Designing a minibinder against a CheX-like domain

The target was the chemotaxis phosphatase CheX-like domain-containing protein of Wolinella succinogenes, possibly just one domain of it.

Target sequence: MIEVLEKAFIKSIQEMLEETPKKAKRMMKNGFISSIEILSSGERIPVFLIIRPLLLQALANRLLGEKEPDEATLIDLANELSNLVVGVAKVIASDEGKDFTISTPQFLKIGKFEPKSEASLHFKTSYSFCSLYIGAVRG

The binder began as an 84-residue miniprotein.

Starting sequence: SREARLARLFELARAYARGQGMDFEEALEKLRDGEPLSDEEMALLKDVFGVDPDYDDDDDEAFRSRMAEFGPDMLALYRRLAAL

Predicted starting complex, target first:
Amino acid sequence: MIEVLEKAFIKSIQEMLEETPKKAKRMMKNGFISSIEILSSGERIPVFLIIRPLLLQALANRLLGEKEPDEATLIDLANELSNLVVGVAKVIASDEGKDFTISTPQFLKIGKFEPKSEASLHFKTSYSFCSLYIGAVRG
Amino acid sequence: SREARLARLFELARAYARGQGMDFEEALEKLRDGEPLSDEEMALLKDVFGVDPDYDDDDDEAFRSRMAEFGPDMLALYRRLAAL
Repeated sequence: MIEVLEKAFIKSIQEMLEETPKKAKRMMKNGFISSIEILSSGERIPVFLIIRPLLLQALANRLLGEKEPDEATLIDLANELSNLVVGVAKVIASDEGKDFTISTPQFLKIGKFEPKSEASLHFKTSYSFCSLYIGAVRG
Repeated sequence: SREARLARLFELARAYARGQGMDFEEALEKLRDGEPLSDEEMALLKDVFGVDPDYDDDDDEAFRSRMAEFGPDMLALYRRLAAL
């Protein structure tokens, strides 16, 4: 799961921003926080994205042509990024003979997050940072 | 180039700050002068300077120490980037 999500994030940023993100050493603990669940083999796997504001600002500018997006637009983009990344992960997993389904993303907050996670991924782009946390399996 | 990338980040930072009721240039001046920054101001400045290839530290103390080295050069950097 973690390797599929890593590939999915890289591919998503390549498609949206035409750049390859790099692995970061630091965990992002503050930002726009979106949650989405992966349902695989009867298990519910929460995925949290902690997205720095300048990455969302760049997406708004590039994808929507909005130079001064309001907070609601940035929140929508945070959920759209979560949905896109996990959606790309579903395609990658399907090509490898695996299948899972995806919940609708839910925005949690703008602020500090201390996730309970079994795994994490940390990325930097030319605009700013994003971390993915894979929470405890439920179900 | 690095300068062009920083200019784009400053432009994005100004737009984001304005939407949040913050003044990006004021936050830079507070950092330069050692005045208190809000959590949002500090986070924004770390985003701008944290993507600089020569800076990768999330530690508030190390970040402030690095930005103190920018003292006189921060104004020069800002003036160059504001012209873009």

The site on the target combined helical residues (Pro53, Leu54, Gln57, Leu74), strand residues (Phe32, Ile110, Phe129) and charged loop residues (Arg26, Arg52, Glu68). All structures and changes in binding here were computed, not measured. Each round was built on and compared with the incumbent, the best design so far.

In round 1, p.Leu44Trp was predicted to weaken binding greatly. Leu44, in the binder's third helix, had rested against target Leu54, and the variant could not be placed reliably. The indole was probably too bulky for this spot.

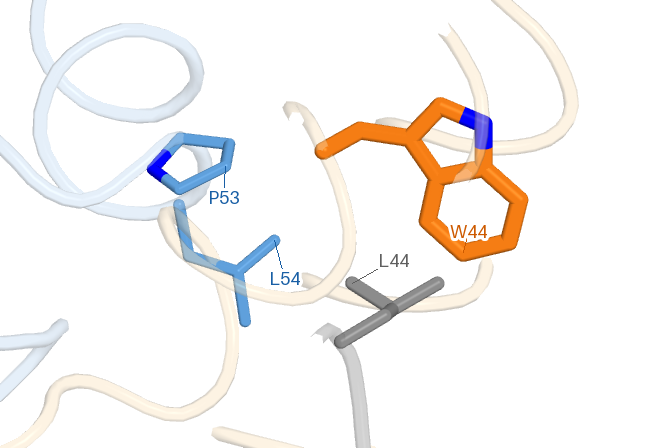
Binder p.Leu44Trp overlaid on the earlier pose by target Pro53 and Leu54, with the old side chain gray, the new orange and the target blue. Dashes in these pictures mark polar contacts in a single prediction; only those that persist from model to model count as bonds in the text.

Round 2 tried p.Tyr16Met, and predicted affinity decreased sharply. From the binder's first helix, Tyr16 had lain against target Phe32, Pro53, Gln57 and Leu74. Methionine left the binding mode uncertain, suggesting that a flexible chain could not replace a flat ring on this largely nonpolar patch.

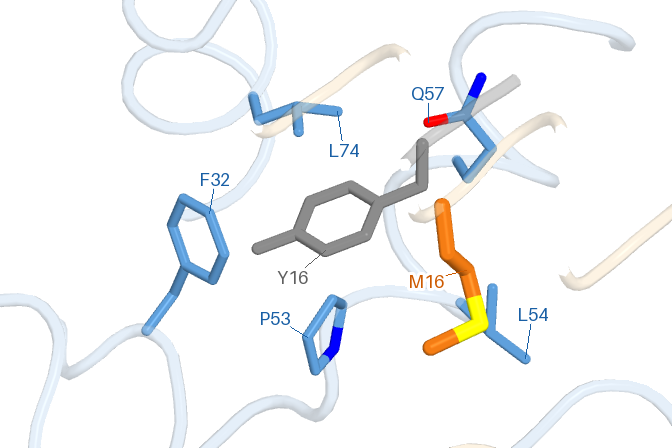
Binder p.Tyr16Met overlaid on the earlier pose near target Phe32, Pro53 and Leu74.

In round 3, p.Arg18Leu ranked far lower. Arg18, also in the first helix, had both packed against target Glu68 and formed a salt bridge with it. No dependable pose emerged with leucine, which cannot pair with a carboxylate.

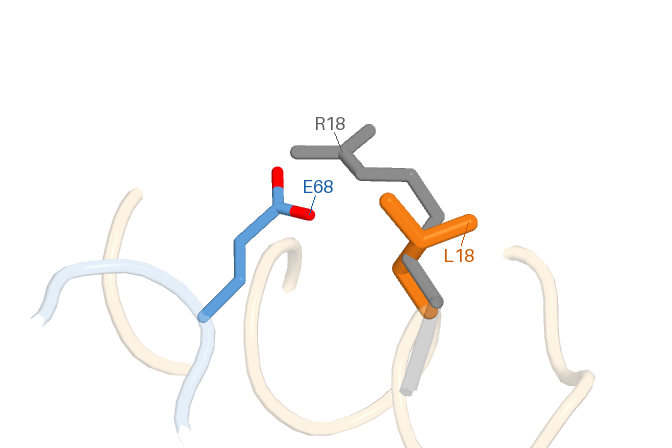
Binder p.Arg18Leu overlaid on the earlier pose beside target Glu68.

Round 4's p.Ala15His was computed to be highly unfavorable. The binder's first-helix Ala15 had only grazed target Gln57, Lys67 and Glu68, yet histidine left the complex poorly defined. There may have been no room for a ring.

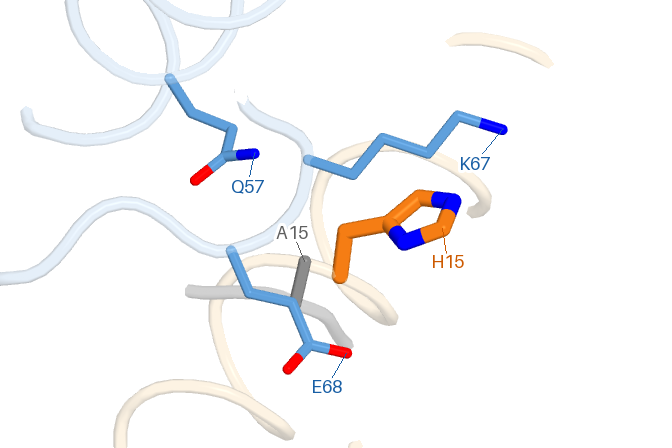
Binder p.Ala15His with target Gln57, Lys67 and Glu68.

In round 5, p.Tyr16Phe was predicted to strengthen binding, and it entered the incumbent. The ring kept target Phe32, Pro53 and Leu74, though not Gln57. Elsewhere, binder Lys46 reached target Asn30, and binder Glu40 met target Ile110 while nearing the like-charged Glu71. Binder Leu12 left target Tyr127, and binder Asp47 lost its salt bridge to target Arg52. Taken with round 2, this suggested that the patch suited an aromatic ring, preferably without a hydroxyl.

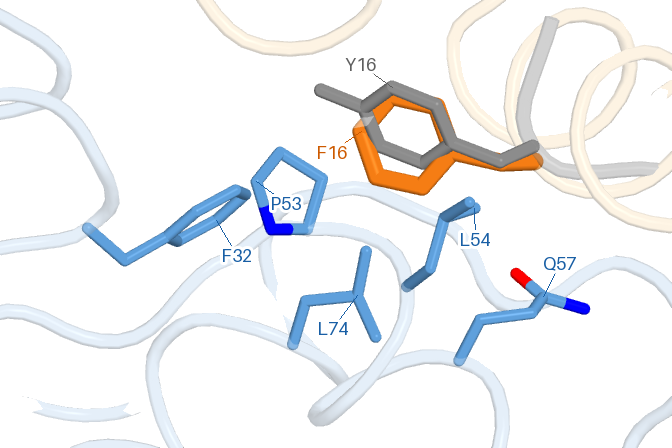
Binder p.Tyr16Phe with target Phe32, Pro53, Gln57 and Leu74.

Round 6 brought p.Val51Asp and a steep decrease in predicted affinity. Val51, in a binder loop, had hydrogen-bonded through its backbone to target Arg52, and the variant had no trustworthy pose. Aspartate can make the same backbone bond, so that contact did not explain the result.

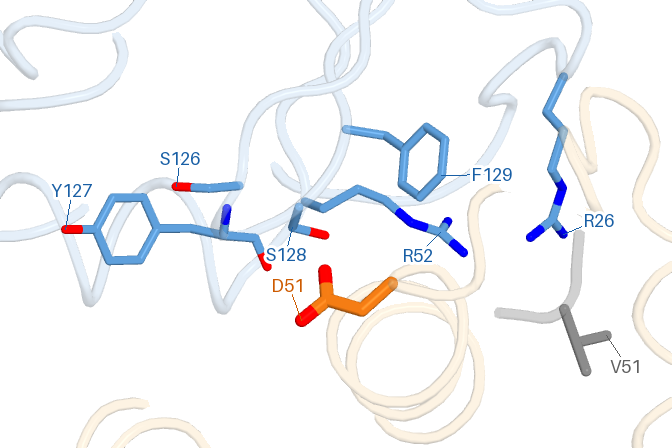
Binder p.Val51Asp overlaid on the earlier pose near target Arg26, Arg52 and Phe129.

In round 7, p.Met42Arg/p.Lys46Leu/p.Tyr55Asp ranked about level with the incumbent, which stayed. In the binder's third helix, residue 42 still skimmed target Asn30, and Leu46 retained lysine's packing on Asn30 and backbone bond to target Arg52, neither of which requires a charge. In the binder loop, residue 55 left target Arg26 and Asp52 left target Met28.

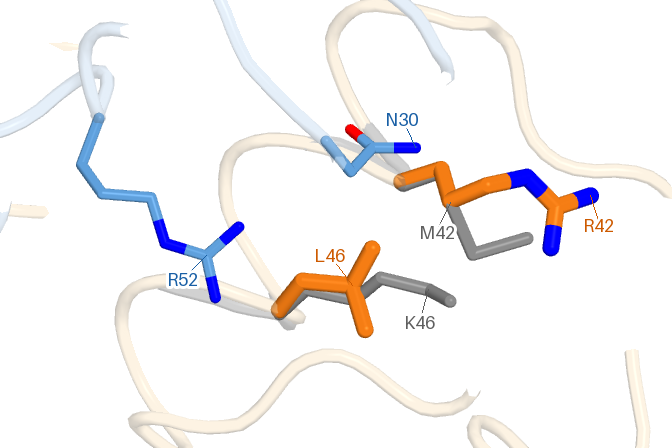
Binder p.Met42Arg/p.Lys46Leu with target Asn30 and Arg52.

Round 8 made p.Tyr55Glu alone, with essentially no change in predicted affinity, and it was not kept. The binder loop again gave up the tyrosine's contact with target Arg26, which therefore seemed dispensable.

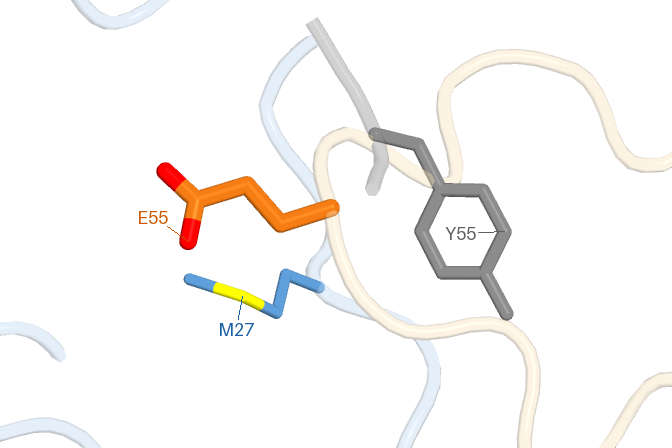
Binder p.Tyr55Glu near target Met27, with the old binder overlaid on the new pose.

In round 9, p.Leu44Pro was expected to reduce affinity severely. Where binder Leu44 had met target Leu54, the model no longer settled on an arrangement. Proline lacks the amide hydrogen that a helix needs, so it may have distorted the third helix as well as removing the contact.

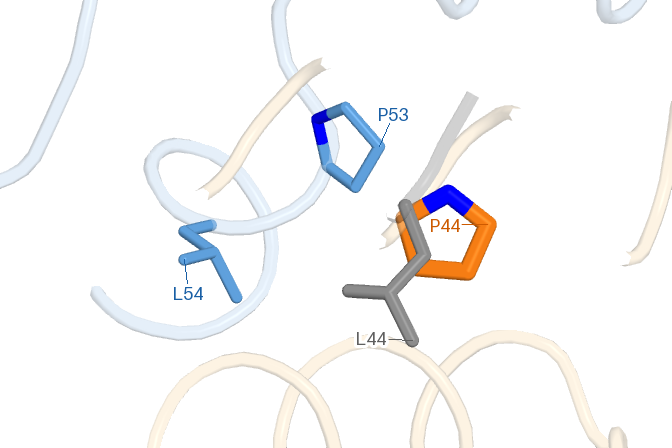
Binder p.Leu44Pro overlaid on the earlier pose by target Pro53 and Leu54.

With round 10's p.Leu9Val/p.Glu40Leu/p.Asp54Pro, predicted affinity increased, and all three were carried forward. Binder Leu40, in the third helix, kept target Ile110, added Phe32 and removed a negative charge from beside target Glu71. Binder residue 9, in the first helix, still only brushed target Leu54, while binder loop residue 54 traded a faint contact with target Lys29 for one with Arg26. Leu40 offered the clearest chemical rationale, but no variant isolated its contribution.

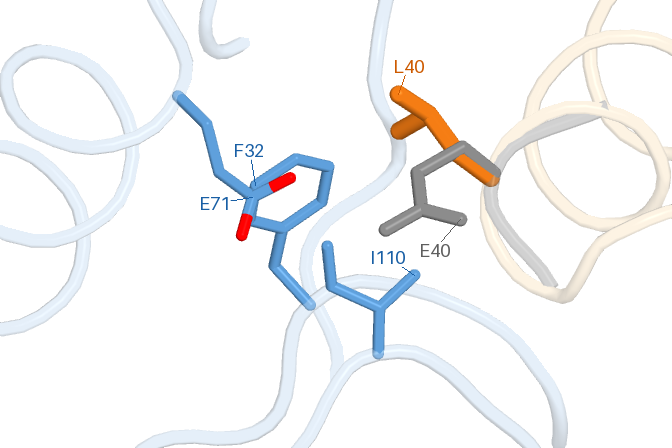
Binder p.Glu40Leu with target Phe32, Glu71 and Ile110.

In round 11, p.Ala43Gly ranked much lower. The binder's third-helix Ala43 had lightly touched target Asn30, Gly31, Pro53 and Ile110; glycine reached only Pro53. Binder Lys46 also lost target Asn30, although binder Asp58 gained target Lys29. The methyl group probably filled a small space, and glycine may also have loosened the helix.

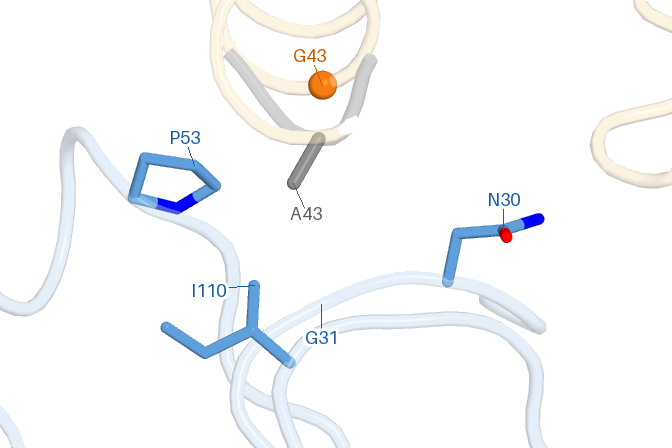
Binder p.Ala43Gly with target Asn30, Gly31, Pro53 and Ile110.

Round 12's p.Gly71Met was computed to be favorable and joined the incumbent. Neither residue at this position in the binder's fourth helix made a lasting target contact, but binder Asp57 and Asp58 now lay against target Met28 and Lys29, respectively. The effect was presumably indirect, perhaps through a steadier helix supporting the preceding loop.

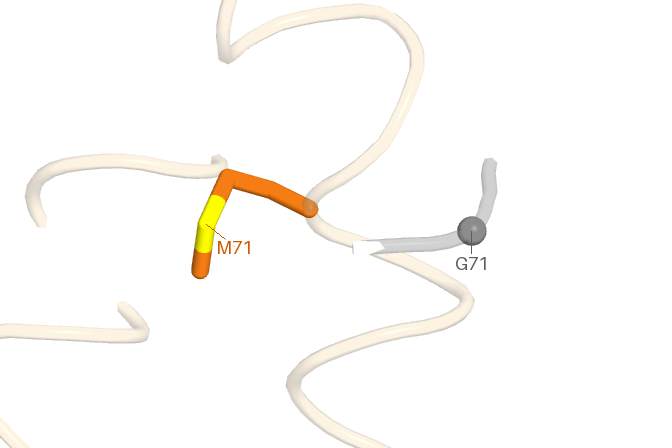
Binder p.Gly71Met, with the old binder overlaid on the new pose and no target residue near enough to draw.

Round 13 repeated p.Val51Asp, which this time was computed to be about neutral and was not retained. Binder Val51 now barely reached target Arg26 and Phe129, whereas aspartate packed against Phe129 and formed a salt bridge with target Lys124. The contrast with round 6 showed that a mutation's predicted effect could depend on the surrounding design.

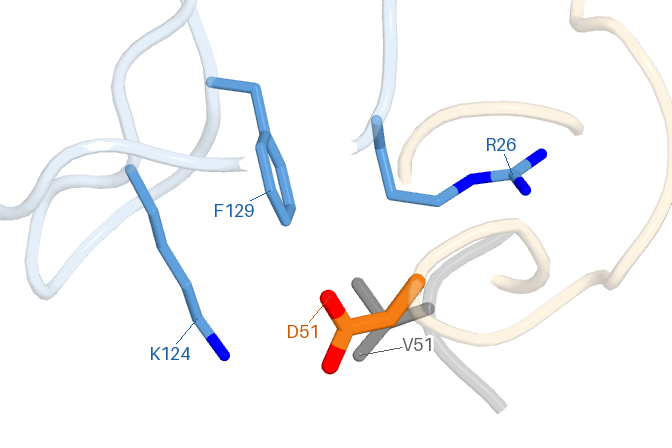
Binder p.Val51Asp with target Arg26, Lys124 and Phe129.

In round 14, p.Ala43Ile left predicted affinity roughly unchanged, so alanine stayed. Isoleucine extended the packing from target Pro53 to Asn30, Gly31 and Ile110, and binder Asp57 gained a hydrogen bond to Asn30. However, binder Asp39, Leu40 and Lys46 lost target Gly111, Ile110 and Asn30, respectively. The larger side chain apparently gained its contacts at its neighbors' expense.

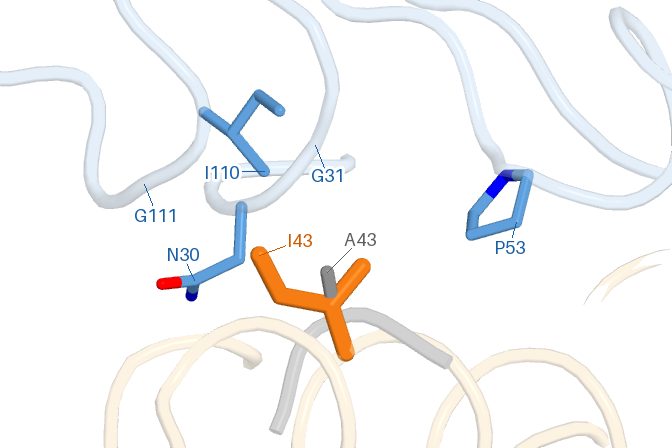
Binder p.Ala43Ile with target Asn30, Gly31, Pro53, Ile110 and Gly111.

Round 15 combined p.Phe16Met/p.Gly19Asp/p.Val51Ile, which was predicted to weaken binding drastically. Binder Phe16 had by then covered target Phe32, Pro53, Gln57 and Leu74; methionine held only Pro53. Binder Gly19, in the first helix, had skirted target residues Glu68 to Glu71, and aspartate put a like charge beside Glu68. Binder Ile51 kept just a light touch on target Phe129. Binder Arg18 stopped packing on Glu68, and binder Asp57 lost its salt bridge to target Arg26. Ring loss and repulsion were both plausible causes, but could not be separated.

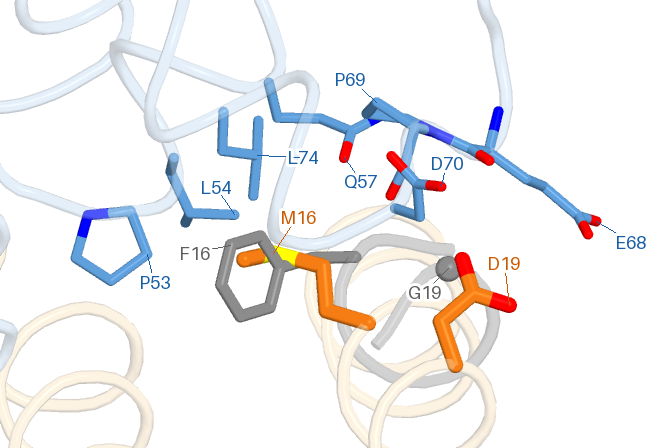
Binder p.Phe16Met/p.Gly19Asp with target Pro53, Gln57, Glu68 and Leu74.

In round 16, p.Pro53Val ranked alongside the incumbent without replacing it. This binder loop proline had no stable target contact, and valine only grazed target Arg26. That arginine gained a backbone hydrogen bond with binder Tyr55 but lost its salt bridge with binder Asp57, possibly an even trade.

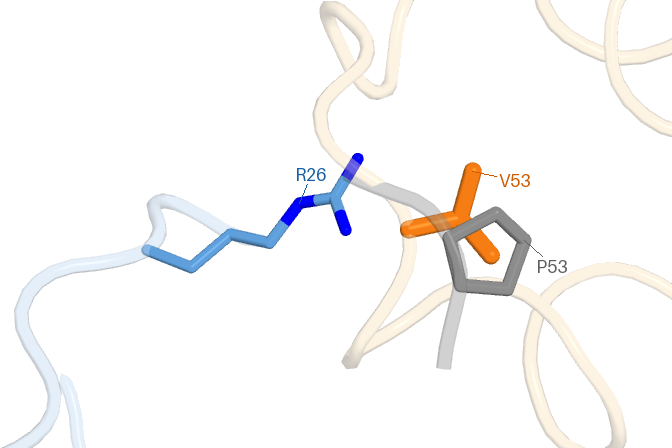
Binder p.Pro53Val with target Arg26.

Round 17's p.Leu40Phe was expected to reduce affinity. Like binder Leu40, the ring lay against target Phe32 and Ile110, but it also reached Glu71. The extra contact brought no predicted benefit, perhaps because a rigid ring fitted poorly beside that carboxylate.

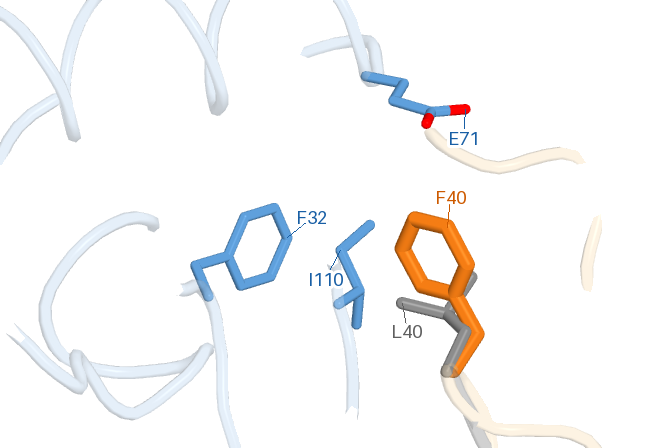
Binder p.Leu40Phe with target Phe32, Glu71 and Ile110.

In round 18, p.Asp57Trp ranked lower. Binder loop residue Asp57 had formed salt bridges with target Arg26 and Arg52, packed against Met28 and Lys29, and hydrogen-bonded to the backbone of Lys29 and Asn30. Tryptophan kept none of this. Binder Asp39, Ala43 and Gly50 also lost contacts, while binder Gln20 and Lys46 gained hydrogen bonds involving backbone atoms. A small carboxylate seemed much better matched to this basic loop region.

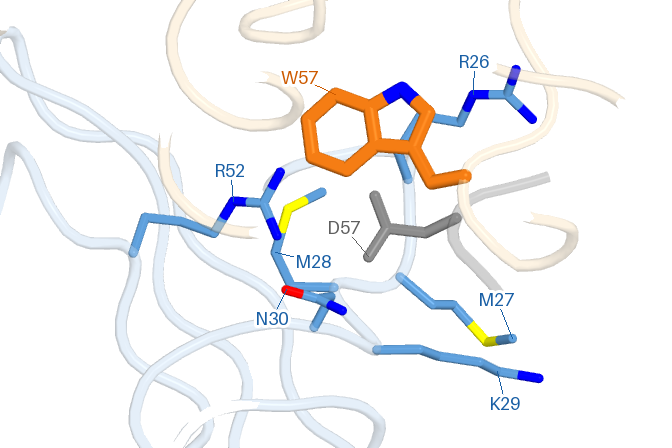
Binder p.Asp57Trp with target Arg26, Met28, Lys29, Asn30 and Arg52.

The best design was the incumbent from round 12, carrying p.Leu9Val/p.Tyr16Phe/p.Glu40Leu/p.Asp54Pro/p.Gly71Met. It ranked far higher than the start, and its interface was modelled with confidence.

Final sequence: SREARLARVFELARAFARGQGMDFEEALEKLRDGEPLSDLEMALLKDVFGVDPPYDDDDDEAFRSRMAEFMPDMLALYRRLAAL

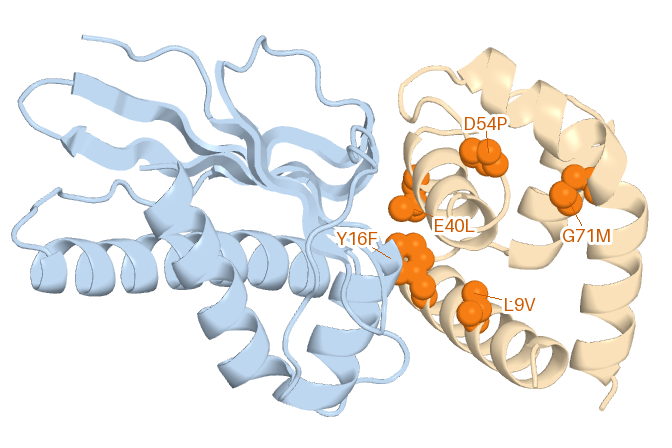
The final complex, with the target pale blue, the binder pale orange and side chains that differ from the start as orange spheres.

Overall, the predictions favored a nonpolar center on the binder: phenylalanine at 16 against target Phe32, Pro53 and Leu74, leucine at 40 against Phe32 and Ile110, and leucine at 44 against Leu54. Alanine sufficed at binder position 43, where isoleucine was tolerated. Around this center they favored complementary charges, with binder Arg18 facing target Glu68 and binder Asp57 facing target Arg26 and Arg52. The final model also held binder Asp47 against target Leu54 and Ser128, and paired binder Asp60 with target Lys112, though neither position was varied. Away from the interface, methionine was preferred to glycine at binder position 71.

The predictions argued against large rings at binder positions 15, 40, 44 and 57, methionine at 16, leucine at 18, and glycine at 43 or proline at 44 within the third helix. More tentatively, since the evidence came from combined mutations, they favored keeping acidic side chains away from target Glu68 and Glu71.